Side-chain changes in a minibinder against an Actinomycetes ArsR regulatory protein

The starting design is a 75-residue helical minibinder that rests its second helix, its third helix and the loop between them on the target, an ArsR regulatory protein from Actinomycetes. Structures and outcomes here are computed, not measured, with each effect drawn from a comparison of predicted interfaces.

Target sequence: MPEEVLAIINAIGNSARTEMLRHLSSRAMSTRELADAVGVEHSRILRHLAVLEDLDLVVADHPRGQRRGVGRVVLWTTNRKRVEELGRRWTDYATSRRPSSAAQD

Starting design: QSAEDRFVDLFAEKIEKNLAAGKRSFLDVIEVFNEAFAEVVKSDGGSLPPDEISIAKLPPEVLERAMKLFEEKIQ

Predicted structure:
Amino acid sequence: MPEEVLAIINAIGNSARTEMLRHLSSRAMSTRELADAVGVEHSRILRHLAVLEDLDLVVADHPRGQRRGVGRVVLWTTNRKRVEELGRRWTDYATSRRPSSAAQD
Amino acid sequence: QSAEDRFVDLFAEKIEKNLAAGKRSFLDVIEVFNEAFAEVVKSDGGSLPPDEISIAKLPPEVLERAMKLFEEKIQ
Repeated sequence: MPEEVLAIINAIGNSARTEMLRHLSSRAMSTRELADAVGVEHSRILRHLAVLEDLDLVVADHPRGQRRGVGRVVLWTTNRKRVEELGRRWTDYATSRRPSSAAQD
Repeated sequence: QSAEDRFVDLFAEKIEKNLAAGKRSFLDVIEVFNEAFAEVVKSDGGSLPPDEISIAKLPPEVLERAMKLFEEKIQ
């Protein structure tokens, strides 16, 4: 299995991260709201968001380095287009299709 | 019946239910993967926190089998 496909499966094949993606598809949420909704402690939510953000699956309303401060609340949303894009990459591999990745060159 | 065969059977059942309800997005499919795996873990006496339930623990050929079933049903 290609490393790219394995990275996709590792990122979105986790039950907590999938729940986060569903919640963040419905509305923008803070990390505290996510912790309550998913039932996972806040520090783990931060780690899960970092995994998802590294693949562009979620978007914050503040750039990195501007997320700290008194009264600062960062809101997150799911990048639905990116979820579908990565899903297609996994599906194409799993069904032995050759995706149009050559067209991106 | 092996855990892997039970997973595929649960996956197929849940996918049919989703398709009957018009749920065809990739997020819908991933939720089914995770739900079916969590049910297999639970039926084998396991109990894991949500952030430790990961389908990456399944053999790649099992994940490919399930994805092929989904693709066949949406043709």

On the binder's second helix, F26, I30 and F33 gather around target W90, while D28 and E31 form salt bridges with target R22. The loop runs along target G13 to A16, and its D51 pairs with target R44. From the third helix, L63 touches target I9 and M67 lies against target W90 and A94. Each variant is made from, and compared with, the best design so far.

F26I with D51E is predicted to strongly disfavor binding, so both are dropped. Binder F26 lies against target I12, G87 and W90, whereas the smaller, branched isoleucine reaches only G87. In the loop, E51 keeps the salt bridge to target R44 and adds a hydrogen bond to H48. Losing the ring looks like the obvious cost, but the two changes cannot be separated here.

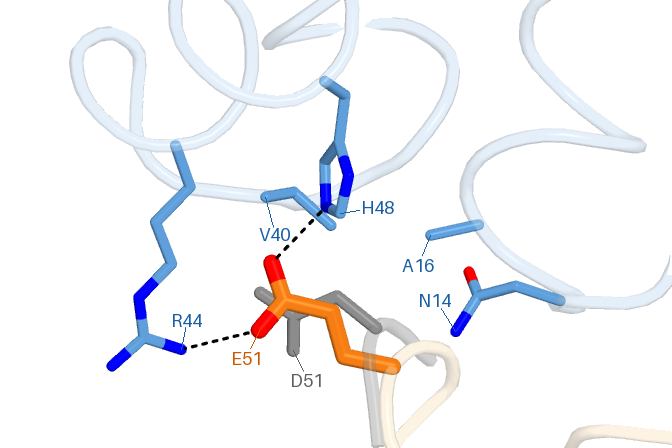
D51E near target N14, R44 and H48, with the old side chain gray, the new one orange and target residues blue. In every panel, a dashed line is a polar contact in that particular model; the text goes by what most predictions agree on, which may be fewer bonds.

With A38I and S54N, the modelled hold on the target tightens, and this becomes the best design so far. Binder I38, on the second helix, only grazes target S15. In the loop, S54 hardly meets the target, but the longer asparagine hydrogen bonds to the backbone of target N10 and rests against N14. An amide suits that polar edge, although neither change is tested alone.

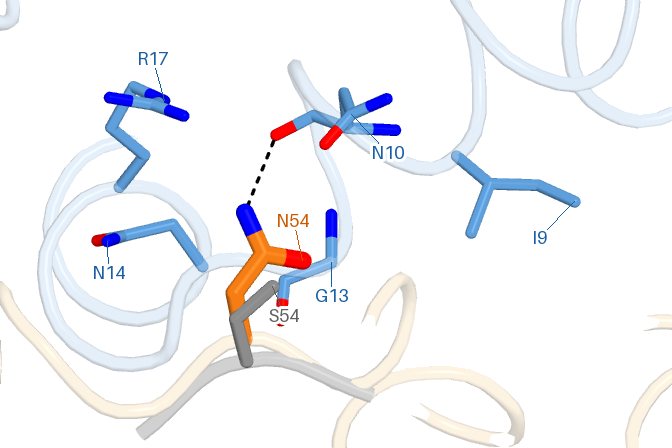
S54N beside target N10, G13 and N14.

L10K leaves the predicted hold about as it was and is not kept. This position is on the binder's first helix, where neither leucine nor lysine makes lasting contact with the target, so the new charge presumably has little to act on.

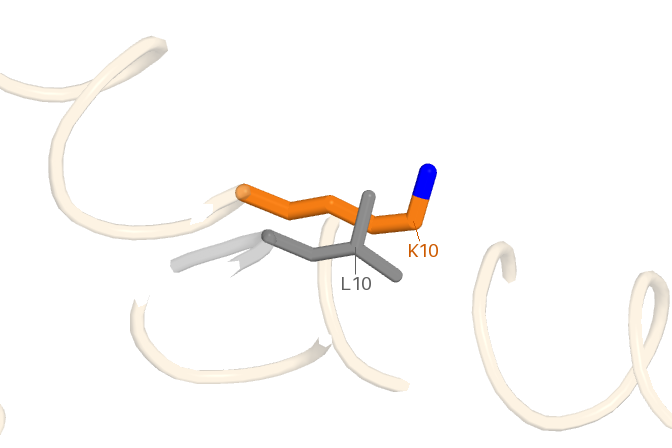
L10K, with no target residue close enough to be drawn.

A56E, in the binder's loop, strongly disfavors binding in the prediction and is discarded. Alanine sits against target I9 and N10. Glutamate gains a hydrogen bond to N10 but gives up I9. A plausible reading is that a carboxylate fits poorly beside that hydrophobic side chain, and the new bond does not compensate.

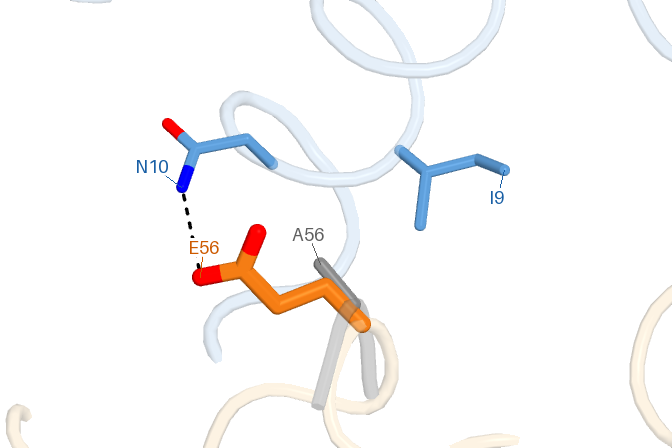
A56E next to target I9 and N10.

With F26K and L63A, the expected hold loosens sharply, and neither is kept. The variant cannot be placed reliably on the target, so there are no new contacts to read. Binder F26 had covered target I12, G87 and W90, and L63 had met M1, I9 and W90. Swapping one for a charge and trimming the other probably strips too much nonpolar surface.

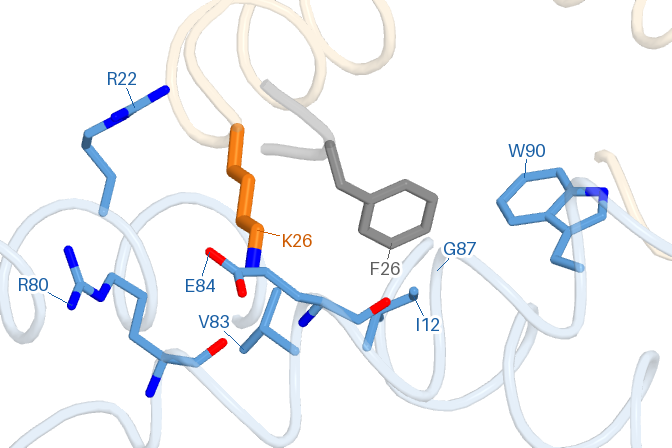
F26K laid onto the earlier design's pose, near target I12, G87 and W90.

M67Y leaves the computed hold looser, so methionine stays. On the third helix, M67 lies against target W90 and A94. Tyrosine keeps both and adds packing and a hydrogen bond with target T91, while binder E64 loses target M1. The extra contacts do not explain the decline; perhaps a rigid ring settles here less easily than a flexible chain.

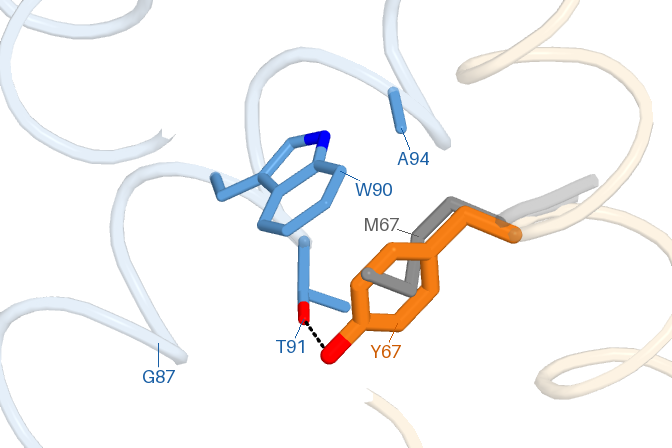
M67Y beside target W90, T91 and A94.

F26Y with K68V has a roughly neutral influence on predicted binding, and the pair is not adopted. Tyrosine trades target I12 and W90 for packing on E84, R88 and T91, keeping G87 and hydrogen bonding to T91. Binder V68 retains target A94 and adds T95. The hydroxyl may draw the ring toward more polar neighbors, with gains and losses about balancing.

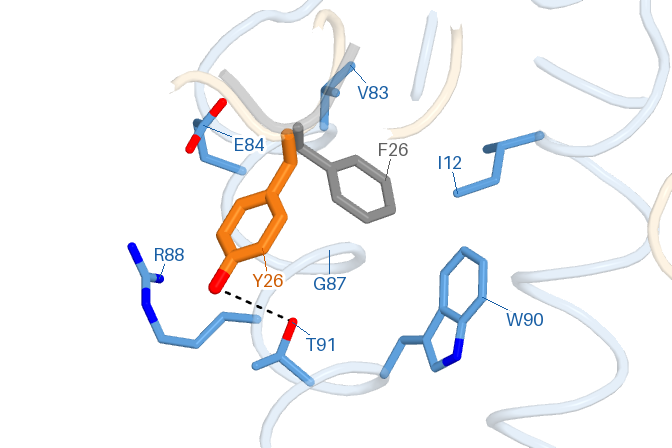
F26Y among target E84, G87, R88, W90 and T91.

With F26T and F33W, the predicted hold loosens, and both are set aside. Threonine packs against target V83, E84 and G87 and hydrogen bonds to E84, but misses I12 and W90. Binder W33 meets only target W90, as F33 did. Tyrosine at 26 lost the same partners without an overall penalty, so the missing aromatic bulk may matter more, though W33 could also contribute.

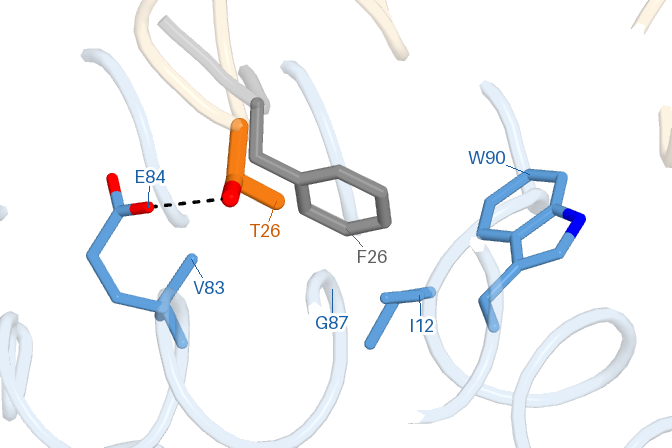
F26T near target I12, V83, E84, G87 and W90.

I30W leaves the modelled hold tighter and is carried forward. Isoleucine on the second helix touches target I12, T18 and W90. Tryptophan keeps I12 and W90 and exchanges T18 for I9, while nearby binder N34 gains a hydrogen bond to the backbone of target I12. The broad ring probably fills this hydrophobic patch better, even though the loop gives up some contact with target S15, R44 and H48.

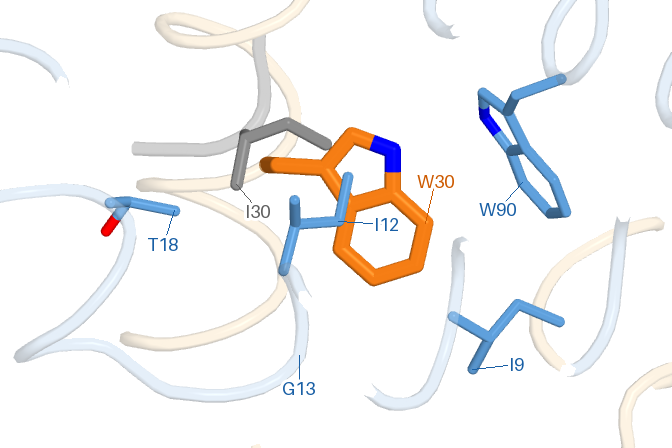
I30W among target I9, I12, G13, T18 and W90.

A12G, on the binder's first helix, is predicted to favor binding and joins the best design so far. Neither residue has a stable contact with the target. Elsewhere, binder V29 now meets target W90, and D51 and N54 gain hydrogen bonds to target H48 and N10. Glycine usually destabilizes a helix, and the contacts do not show why it helps; a small shift in the binder's own packing is one possibility.

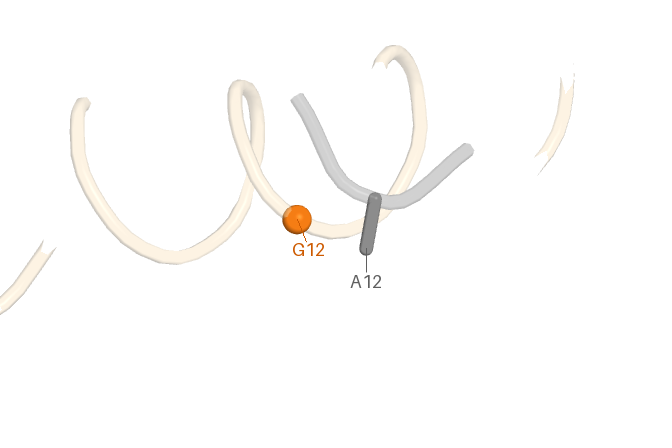
A12G, with no target residue near enough to appear.

With W30F, the expected hold is essentially unchanged, and tryptophan stays. Phenylalanine still reaches target I9, I12 and W90, missing only G13. This suggests that the advantage over isoleucine comes from an aromatic ring spanning the patch, with no particular need for tryptophan.

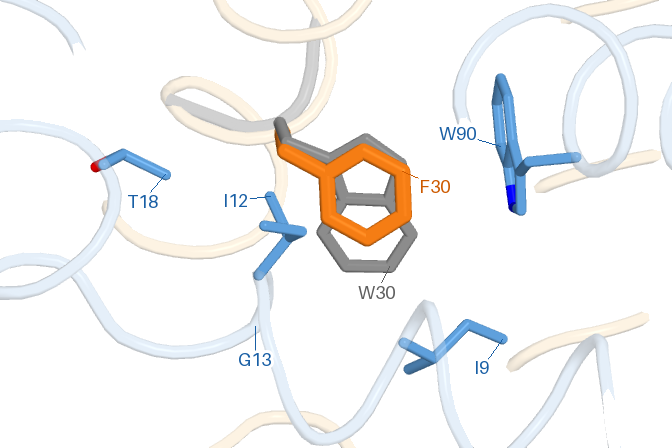
W30F beside target I9, I12, G13 and W90.

D51E, now on its own, leaves the predicted hold looser and is not kept. Aspartate forms a salt bridge with target R44 and hydrogen bonds with H48. Glutamate loses both partners, retaining the backbone hydrogen bond to target N14 and packing on V40. The charge is identical, so length is the likely problem. Glutamate did reach R44 and H48 when paired with F26I, so its fit seems to depend on the surrounding design.

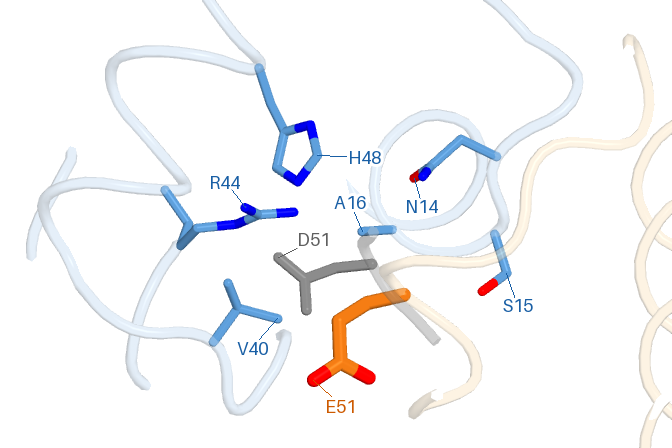
D51E near target N14, V40, R44 and H48.

L27R with F70P is expected to strongly disfavor binding, and both are dropped. No dependable pose emerges. Binder L27 had rested on target L21 and R22, and F70 on target W90. Arginine would bring a positive charge next to R22, while proline would remove a ring and could disrupt the third helix. Either might be responsible.

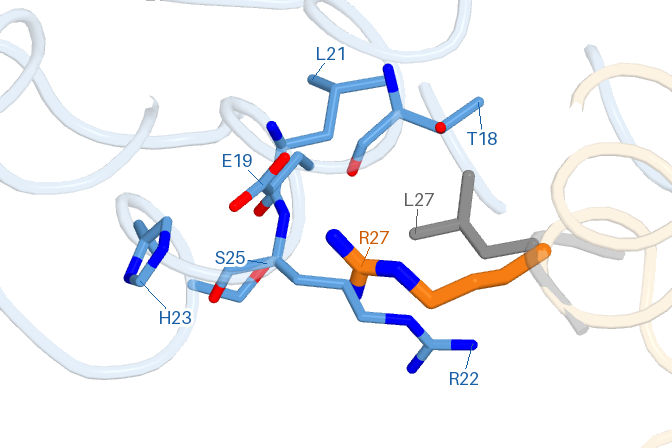
L27R laid onto the earlier design's pose, near target T18, L21 and R22.

With F26Y and I53V, the computed hold stays about the same, so neither is adopted. By now binder F26 contacts target I8, I12, L86, G87 and W90, and tyrosine again shifts toward E84 and R88 while keeping G87. In the loop, V53 loses the backbone hydrogen bond that I53 makes to target N14 and only brushes the surface. New contacts from binder W30 to target L21 and V83 may offset the losses.

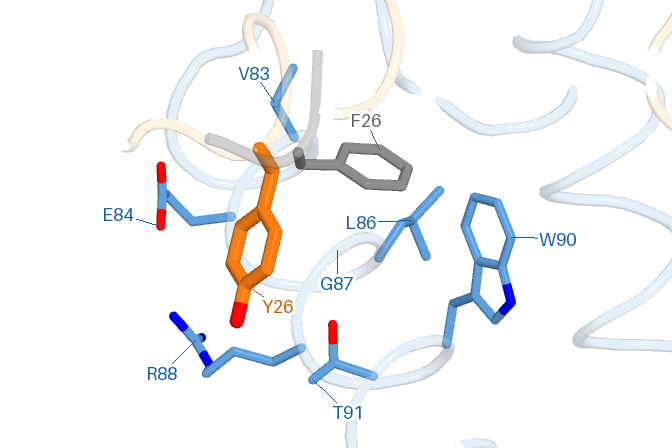
F26Y beside target E84, G87, R88 and W90.

A56R with P60V leaves the modelled hold much as it was, and the pair is not retained. Where alanine now touches only target N10, arginine also lies along L6 and I9, probably using its hydrocarbon stem. Binder V60 sits more fully on target M1, while L63 loses that contact. Since a long side chain is tolerated at 56 in this pair, glutamate's earlier penalty seems more about its chemistry than its size.

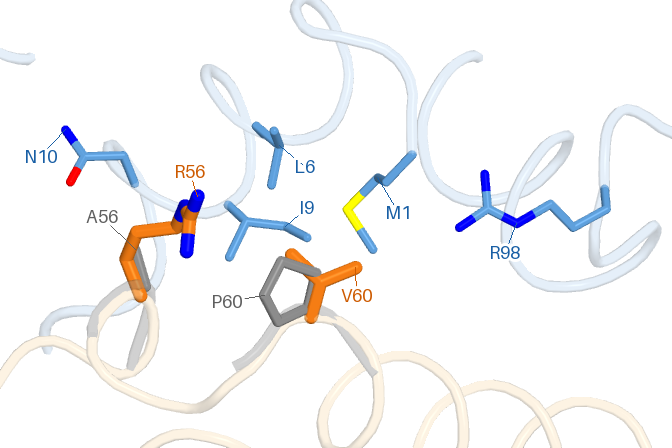
A56R and P60V near target M1, L6, I9 and N10.

L63E, on the binder's third helix, strongly disfavors predicted binding and is discarded. Leucine packs against target M1 and I9, whereas glutamate only skims them and R97. Its neighbor, binder E64, also loses target M1 and a hydrogen bond to Y93. This isolated change suggests that position 63 needs a nonpolar side chain.

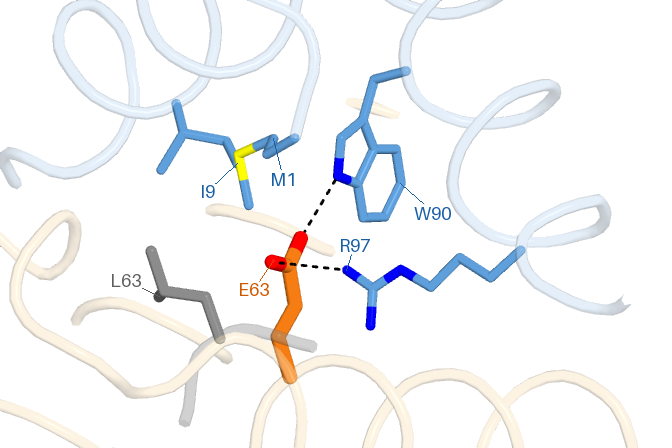
L63E near target M1, I9, W90 and R97.

With I55M and L63N, the predicted hold loosens greatly, and neither is kept. Binder M55 preserves isoleucine's packing and backbone hydrogen bond with target G13. Binder N63 loses target M1 and scarcely reaches I9, and D51 loses its hydrogen bonds to target H48. The result fits a need for leucine's hydrophobic bulk, although a cost from I55M cannot be excluded.

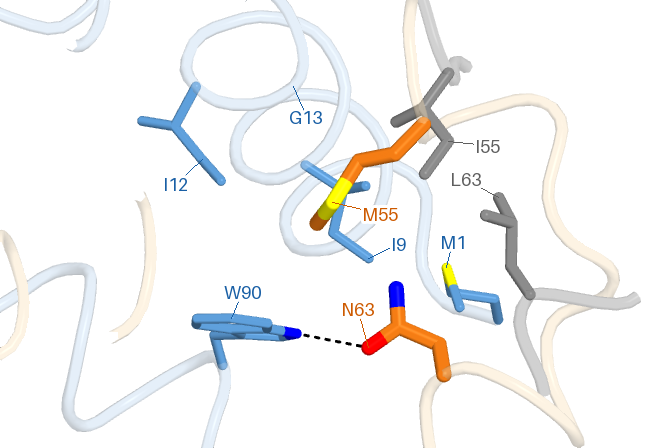
I55M and L63N near target M1, I9 and G13.

The best design overall carries A12G, I30W, A38I and S54N. It is predicted to bind far better than the starting design, and its interface is modelled with confidence.

Final design: QSAEDRFVDLFGEKIEKNLAAGKRSFLDVWEVFNEAFIEVVKSDGGSLPPDEINIAKLPPEVLERAMKLFEEKIQ

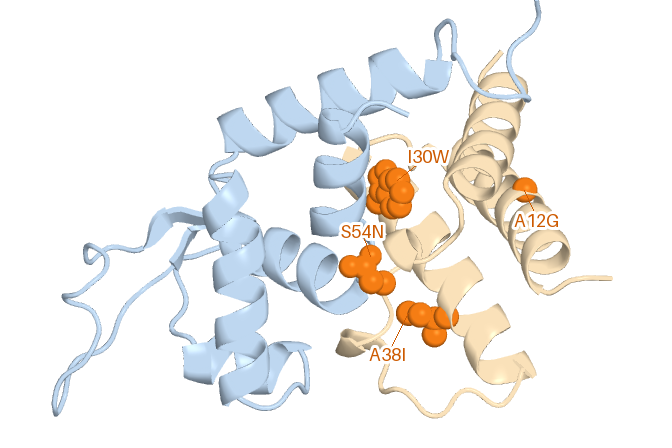
The final complex, with the target pale blue, the binder pale orange and side chains that differ from the start as orange spheres.

The predictions favor a binder that covers the target's hydrophobic patch at I9, I12 and W90. That means tryptophan or phenylalanine at binder position 30, an aromatic ring at 26, leucine at 63 and methionine rather than tyrosine at 67, with V29, F33 and F70 also meeting target W90.

Around the patch, the favored design uses well-fitted polar groups: D51 toward target R44 and H48, N54 toward target N10, and loop backbone hydrogen bonds to target G13 and N14. Binder D28 and E31 pair with target R22, though neither is varied here. Glycine at binder position 12 is favored too, apparently indirectly.

The predictions argue against glutamate at binder positions 51, 56 and 63. Less certainly, because these come in pairs, they disfavor non-aromatic residues at 26, alanine or asparagine at 63, and L27R with F70P. An extra hydrogen bond is not enough by itself, as both A56E and M67Y gain one and still lower predicted binding.